Researcher: The target is a GNAT superfamily N-acetyltransferase from Deinococcus: MAADDAERPVYAEWVEGAINRGFYLGFLALDGEKVIAGAGLTLLEWGPTRGDSQPWRGRIVNVWTHPDYRRQGLARELVGRCTDVARERGITRLSVGTTAEARSLYGSLGFTASPAEMTIILR

The starting design is an 88-residue minibinder: MAKIKIIEKDGITIVEFILDDSGIADILAEATPELLLLVGYALVLYYRNGFSDEEFEKYLKKQYGLSSKSPKYKEAKRIAEEIYERIR

The two are predicted to dock like this:
């Protein structure tokens, strides 16, 4: 880490990074020809924040498993693959919405509830 | 653009895809599980296995109450075609 980082063309990087582009990484699991599970990861360029200079954040979305294939660890595997991709990209913050049923799944993968986050539904 | 990888594990095929086209990525990022299931079935049954339009519509109508006139069906077909062209 050099003091020279502030002297680079940070403006060009920040301008490009200020464009909020969505990336979607998806996983579908198939048993032969049957789609039996899915999970996705959306990446958003959030910009640098205090304590986190890398500008990307991830959110796991679209987690589902065909009812007949539950209890086989499919959701755990696909979400795990999403977290691996996020880690490989240097993402340090990854979130997921959850139901009561899915909390133990996400907990087993290292997700914790964040008391520092508050949400609102705007109408 | 789409970037597709096929991973075989324990008799299960995992399709990893990356979409950086903002229109497609936005659609999938907000998709319900039902839409993603429909995209998956369209990709596998229709474009990979050669189901006729009639067979595919009958299956989806029976299983999910969807018709070929449904905006969800049309959108899923378009998305599956794009994905399929990337994994051929």
């Amino acid at each position: 880490m050099a003091a020279d980082d502030a002297e680079r063309p940070v403006y060009a990087e920040w301008v490009e990074g200020a464009i909020n582009r969505g990336f979607y990484l998806g996983f579908l699991a198939l048993d032969g020809e049957k789609v039996i599970a899915g999970a996705g990861l959306t990446l958003l360029e959030w910009g640098p924040t205090r304590g986190d200079s890398q500008p990307w954040r991830g959110r796991i979305v679209n987690v589902w498993t065909h009812p007949d294939y539950r209890r086989q660890g499919l959701a755990r595997e696909l979400v795990g693959r999403c977290t691996d991709v996020a880690r490989e990209r240097g993402i340090t913050r990854l979130s997921v919405g959850t139901t009561a049923e899915a909390r133990s799944l996400y907990g087993s993968l290292g997700f914790t509830a964040s008391p520092a986050e508050m949400t609102i539904i705007l109408r | 653009m789409a970037k597709i990888k096929i991973i075989e594990k324990d008799g299960i095929t995992i399709v990893e895809f990356i979409l950086d086209d903002s229109g497609i990525a936005d659609i999938l990022a907000e998709a319900t599980p039902e839409l993603l299931l429909l995209v998956g079935y369209a990709l596998v049954l229709y474009y990979r296995n050669g189901f006729s339009d009639e067979e595919f519509e009958k299956y989806l109508k029976k299983q999910y109450g969807l018709s070929s006139k449904s905006p969800k069906y049309k959108e899923a077909k378009r998305i599956a075609e794009e994905i399929y062209e990337r994994i051929r």

How does it sit?

Modeller: Its second strand pairs with a target strand through backbone hydrogen bonds to target Tyr24, Gly26, Leu28 and Leu30. Its first strand reaches target Glu77 and Arg81, while its helices meet target Tyr24, Val35, Asn62 and Trp64. These structures are computed, so every binding effect is a prediction, not a measurement.

Researcher: In the binder, what do Ser22 to Pro and Tyr41 to Phe do together? Ser22 has no stable contact, and Tyr41 grazes target Val35.

Modeller: This mutant scores above the start and becomes the running best. Pro22 brushes target Asn20 and Gly22, and Phe41 brushes target Glu33 and Val35. Proline may steady the beginning of the first helix, but neither mutation is isolated.

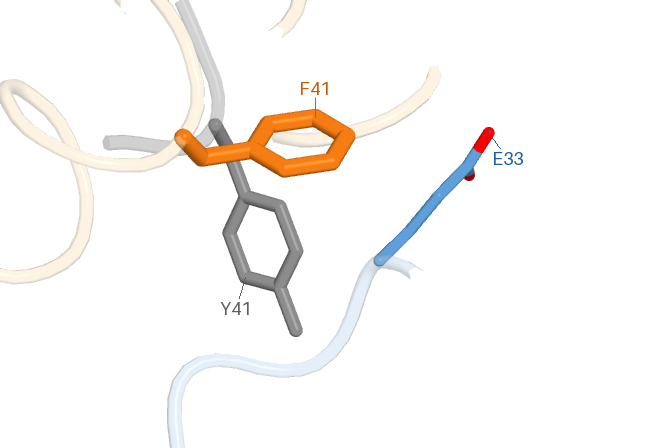
Binder Tyr41 to Phe near target Glu33, with the old side chain gray (overlaid on the new pose), the new one orange and the target blue. In every panel, a dashed line is a polar contact in that particular model; the text goes by what most predictions agree on, which may be fewer bonds.

Researcher: What about Leu37 to Ile, where leucine rests against target Val35 and Trp64?

Modeller: The prediction is about level, so Leu37 stays. Isoleucine keeps both contacts, plausibly because it is similarly sized and hydrophobic.

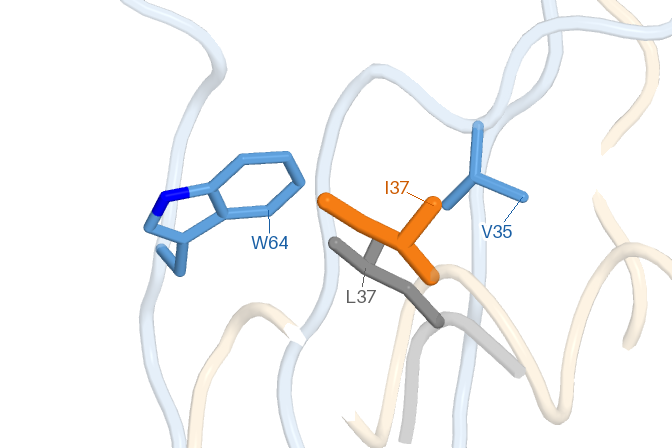
Leu37 to Ile beside target Val35 and Trp64.

Researcher: And Leu19 to Val with Leu36 to Phe? Leu19 pairs with the backbone of target Tyr24, and Leu36 touches target Asn62.

Modeller: The mutant is predicted to bind more tightly, and both mutations carry forward. Val19 keeps the backbone bond, while Phe36 spreads across target Tyr24, Gly26, Leu28, Gly38, Ala39 and Asn62. Binder Asp21 also gains a backbone bond to target Gly22. The ring probably fills space left by the small glycines and alanine, though valine may contribute.

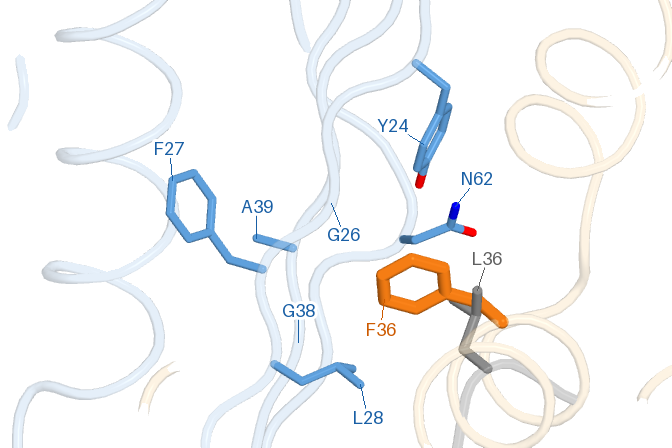
Leu36 to Phe among target Tyr24, Gly26, Leu28, Gly38, Ala39 and Asn62.

Researcher: Glu16 lies against target Leu25 and Phe27. What happens with Glu16 to Asp?

Modeller: It scores far below the running best. Asp16 retains only target Phe27, and binder Asp21, Pro22 and Ala25 lose target Gly22. The charge is unchanged, so the shorter reach or aspartate's poorer fit in strands is the likely cause.

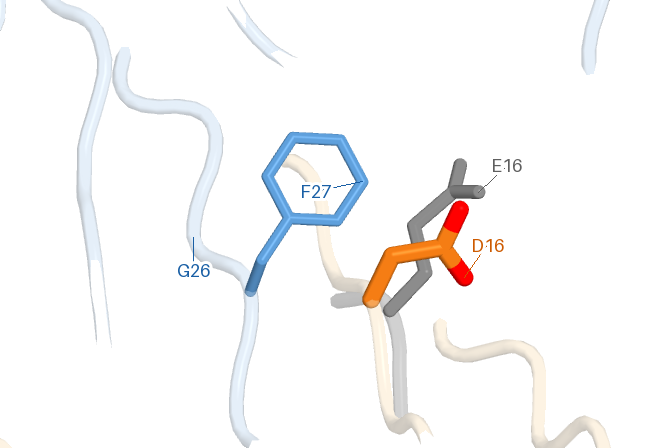
Glu16 to Asp, overlaid near target Gly26 and Phe27.

Researcher: How about Ala31 to Leu with Gly40 to Arg? The originals lightly touch target Asn62 and Leu28, respectively.

Modeller: That pair is expected to hurt greatly. The mutant cannot be placed reliably, so its contacts are unknown. Arginine may not fit where glycine sat, but either mutation could be responsible.

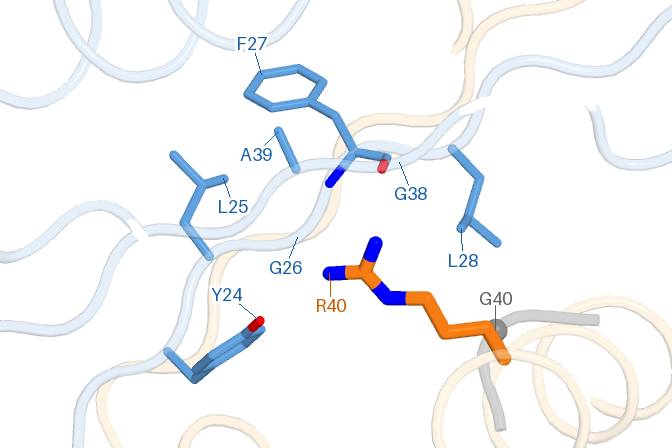
Gly40 to Arg, overlaid on the earlier pose near target Gly26, Leu28 and Gly38.

Researcher: Leu28 to Tyr? This binder leucine contacts target Tyr24, and its backbone hydrogen-bonds to target Asn62.

Modeller: It comes out far behind in the prediction. Tyrosine still meets target Tyr24, but the Asn62 bond disappears, as do the binder's contacts with target Gly22. The larger ring may displace the first helix.

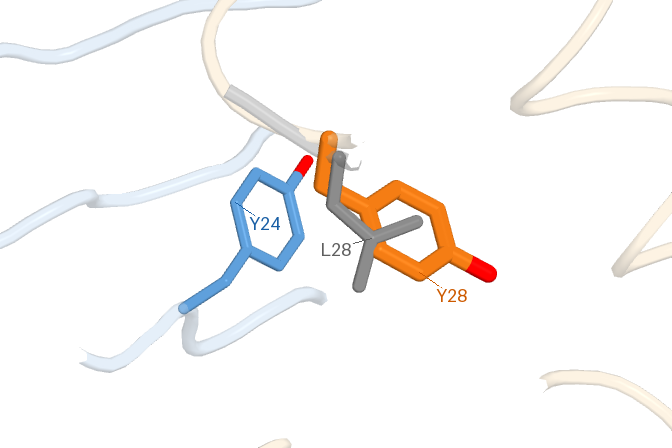
Binder Leu28 to Tyr beside target Tyr24.

Researcher: Phe17 covers target Tyr24 and Gly26, pairing with the latter's backbone. What does Phe17 to Tyr do?

Modeller: The mutant is predicted to bind more weakly. Tyr17 keeps those contacts and adds target Leu28, but binder Asp21 loses its backbone bond. Burying a hydroxyl here may cost more than the added packing returns.

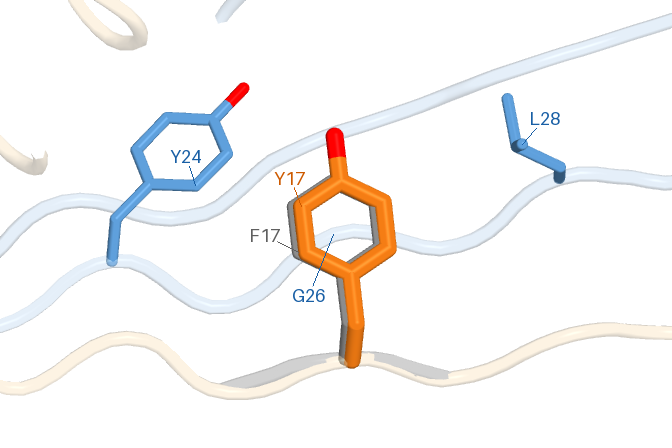
Phe17 to Tyr against target Tyr24, Gly26 and Leu28.

Researcher: Suppose Glu16 to Asp comes with Tyr59 to Val? Glu16 contacts target Leu25 and Phe27, and Tyr59 skims target Glu33.

Modeller: Together they score far below the running best. Asp16 forms a salt bridge with target Arg81 but again loses target Leu25, while Val59 still skims Glu33. Given its effect alone, aspartate probably explains much of the drop, despite the bridge.

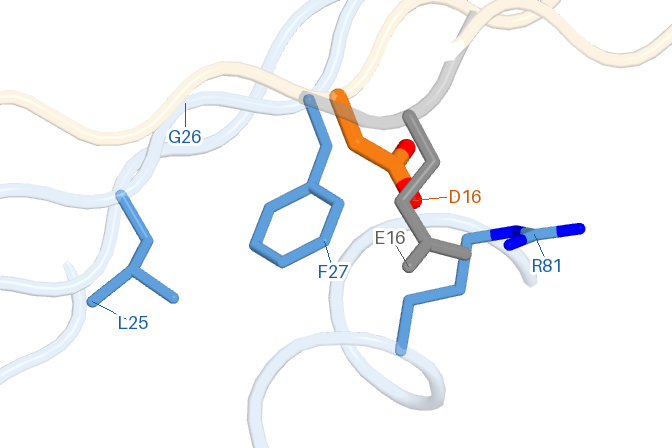
Glu16 to Asp with target Leu25, Phe27 and Arg81.

Researcher: And Ala25 to Phe, where alanine nestles against target Gly22, Phe23 and Tyr24?

Modeller: That is expected to hurt. The ring additionally reaches target Thr42 and Leu44, but binder Asp21 and Pro22 lose target Gly22. Its bulk seems to push neighbouring residues away.

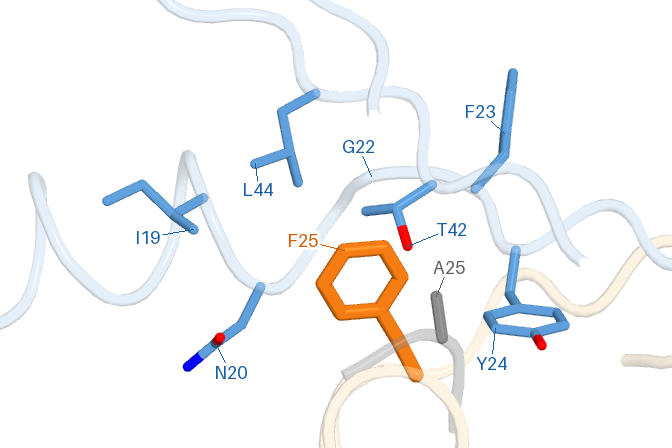
Ala25 to Phe among target Gly22, Phe23, Tyr24, Thr42 and Leu44.

Researcher: Val19 makes a backbone bond with target Tyr24. What about Val19 to His?

Modeller: The prediction puts it far behind, with no dependable pose to inspect. A larger, polar ring may disturb a strand position that accommodates leucine and valine.

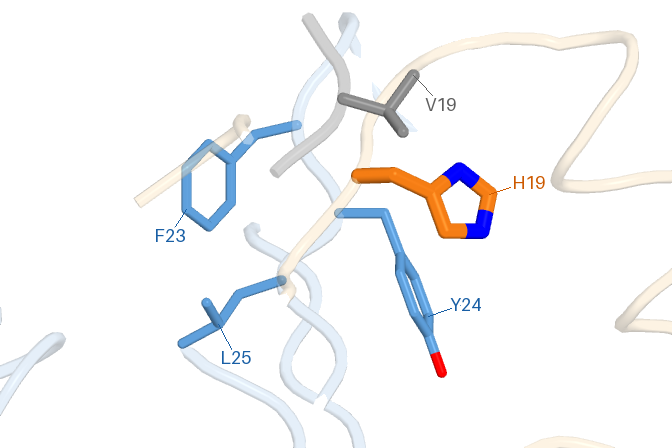
Val19 to His, overlaid on the earlier pose near target Phe23, Tyr24 and Leu25.

Researcher: Val15 to Thr? The valine pairs with the backbone of target Leu28.

Modeller: This mutant is predicted to bind much more weakly. That bond survives, yet binder Asp21 and Pro22 lose target Gly22, and binder Ala29 loses target Tyr24. Threonine has nearly valine's shape, so its hydroxyl may be unwelcome in hydrophobic surroundings.

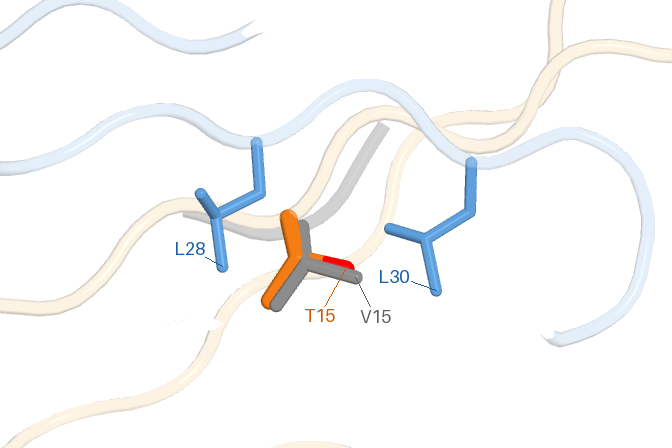
Val15 to Thr beside target Leu28 and Leu30.

Researcher: Pro33 makes glancing contact with target Asn62 and Trp64. How does Pro33 to Thr fare?

Modeller: It scores far above the running best and takes its place. Thr33 hydrogen-bonds to target Asn62 and settles against Trp64. Threonine's hydroxyl and methyl groups probably suit this pairing of an amide and an aromatic ring.

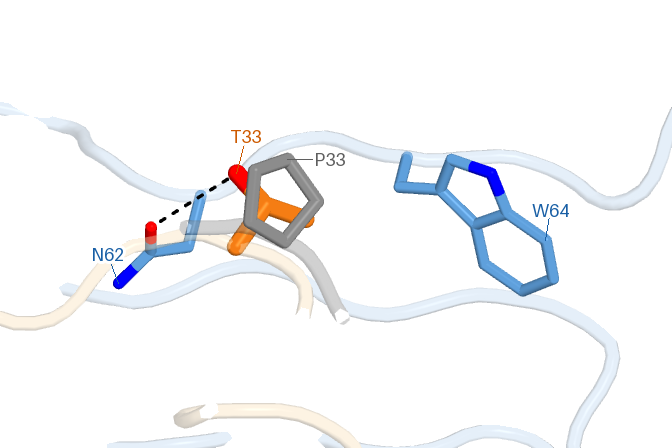
Pro33 to Thr beside target Asn62 and Trp64.

Researcher: What about Ile7 to Glu? Isoleucine now just grazes target Arg81.

Modeller: The prediction hardly moves, and Ile7 stays. Glu7 forms a salt bridge with that arginine, but the cost of shedding water may cancel the attraction.

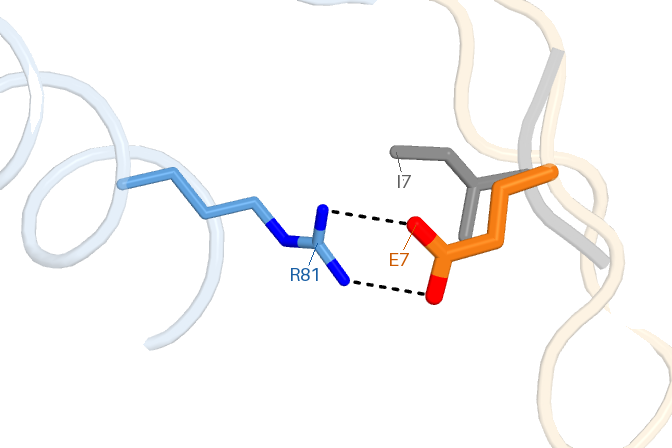
Ile7 to Glu near target Arg81.

Researcher: Ile12 sits against target Ala29, Asp31 and Ile36. And Ile12 to Phe?

Modeller: It scores about even and is not kept. The ring gives up target Ala29 while reaching target Tyr69 and Leu74, apparently an equal trade.

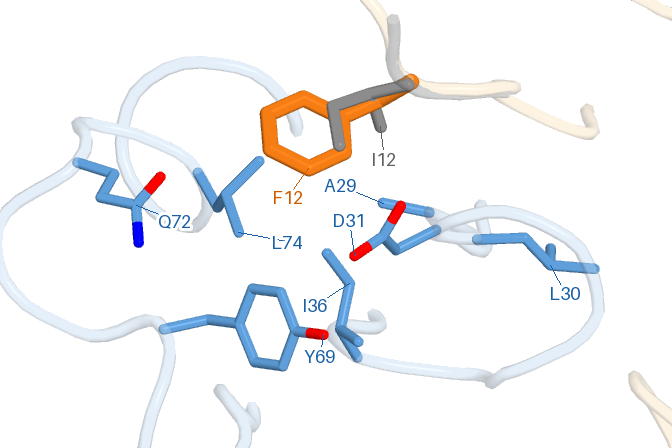
Ile12 to Phe among target Ala29, Asp31, Ile36, Tyr69 and Leu74.

Researcher: Ala29 to Gly with Phe51 to Tyr? Binder Ala29 touches target Thr42, while Phe51 has no lasting contact.

Modeller: The pair comes out behind in the prediction. Gly29 only brushes target Tyr24, Thr42 and Val61, and Tyr51 finds no steady partner. Losing the methyl group may loosen both packing and helix, though the mutations are not separated.

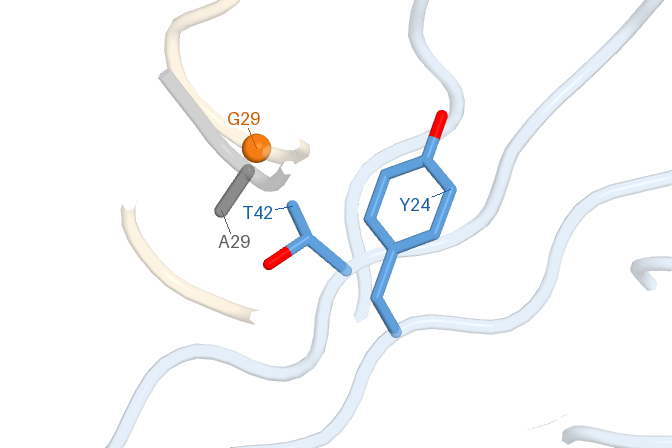
Binder Ala29 to Gly near target Tyr24 and Thr42.

Researcher: What of Ile18 to Thr with Leu37 to Ile? Ile18 lies on target Phe23 and Leu25, and Leu37 on target Trp64.

Modeller: They are expected to hurt. Both positions keep their partners and Ile37 adds target Val35, but binder Phe36 loses target Gly26 and Ala39. Since Ile37 was neutral in an earlier design, the smaller, more polar Thr18 is the likelier cause.

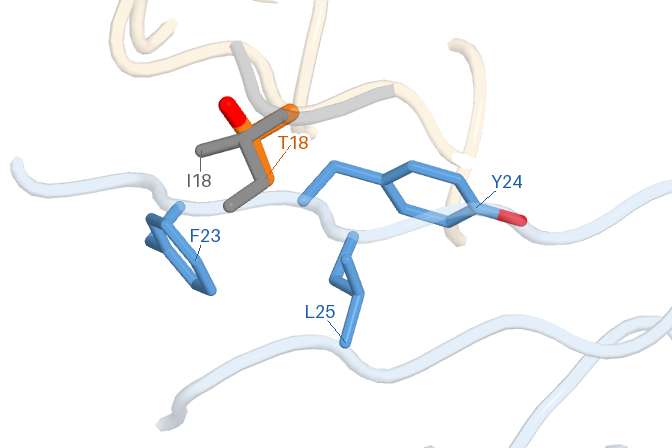
Ile18 to Thr against target Phe23, Tyr24 and Leu25.

Researcher: Thr32, in a loop, lightly touches target Asn62. What does Thr32 to Ser do?

Modeller: Predicted binding is essentially unchanged, so Thr32 remains. Serine makes the same faint contact, suggesting that the methyl group matters little.

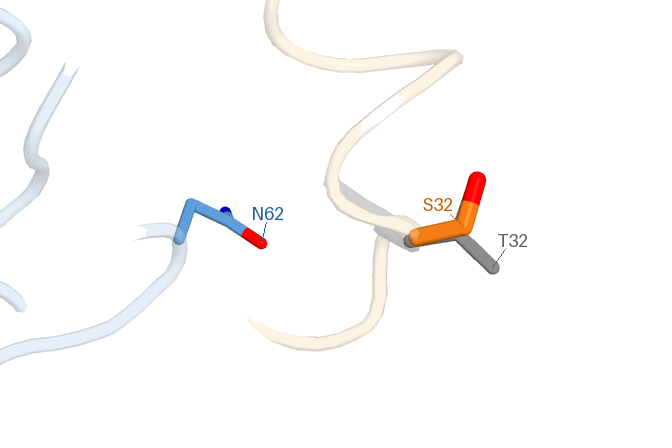
Thr32 to Ser near target Asn62.

Researcher: Which design is best overall?

Modeller: The one carrying Leu19 to Val, Ser22 to Pro, Pro33 to Thr, Leu36 to Phe and Tyr41 to Phe. It scores far above the start, with a confidently modelled interface.

Its sequence is: MAKIKIIEKDGITIVEFIVDDPGIADILAEATTELFLLVGFALVLYYRNGFSDEEFEKYLKKQYGLSSKSPKYKEAKRIAEEIYERIR

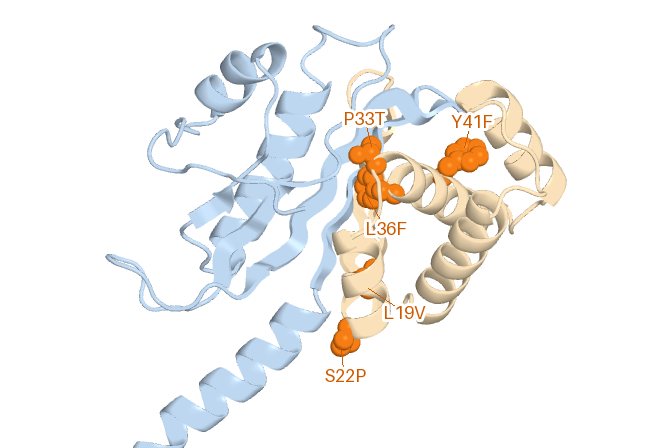
The final complex, with the target pale blue, the binder pale orange and the changed side chains as orange spheres.

Researcher: What does this target want from a binder?

Modeller: The predictions favor a binder strand paired along target residues 24 to 30, with hydrophobic Val15, Phe17, Ile18 and Val19, and glutamate's length at 16. From the helices, they favor a small hydrogen-bonding threonine at 33 beside target Asn62 and Trp64, and probably an aromatic ring at 36 over the target's glycines. Binder positions 7, 12, 32 and 37 tolerate the alternatives tried.

They disfavor polar groups at the strand's hydrophobic positions, bulky rings at binder 25 and 28, and possibly glycine at 29 or arginine at 40. Extra contacts or a new salt bridge are not enough in themselves, especially when the existing fit is disturbed.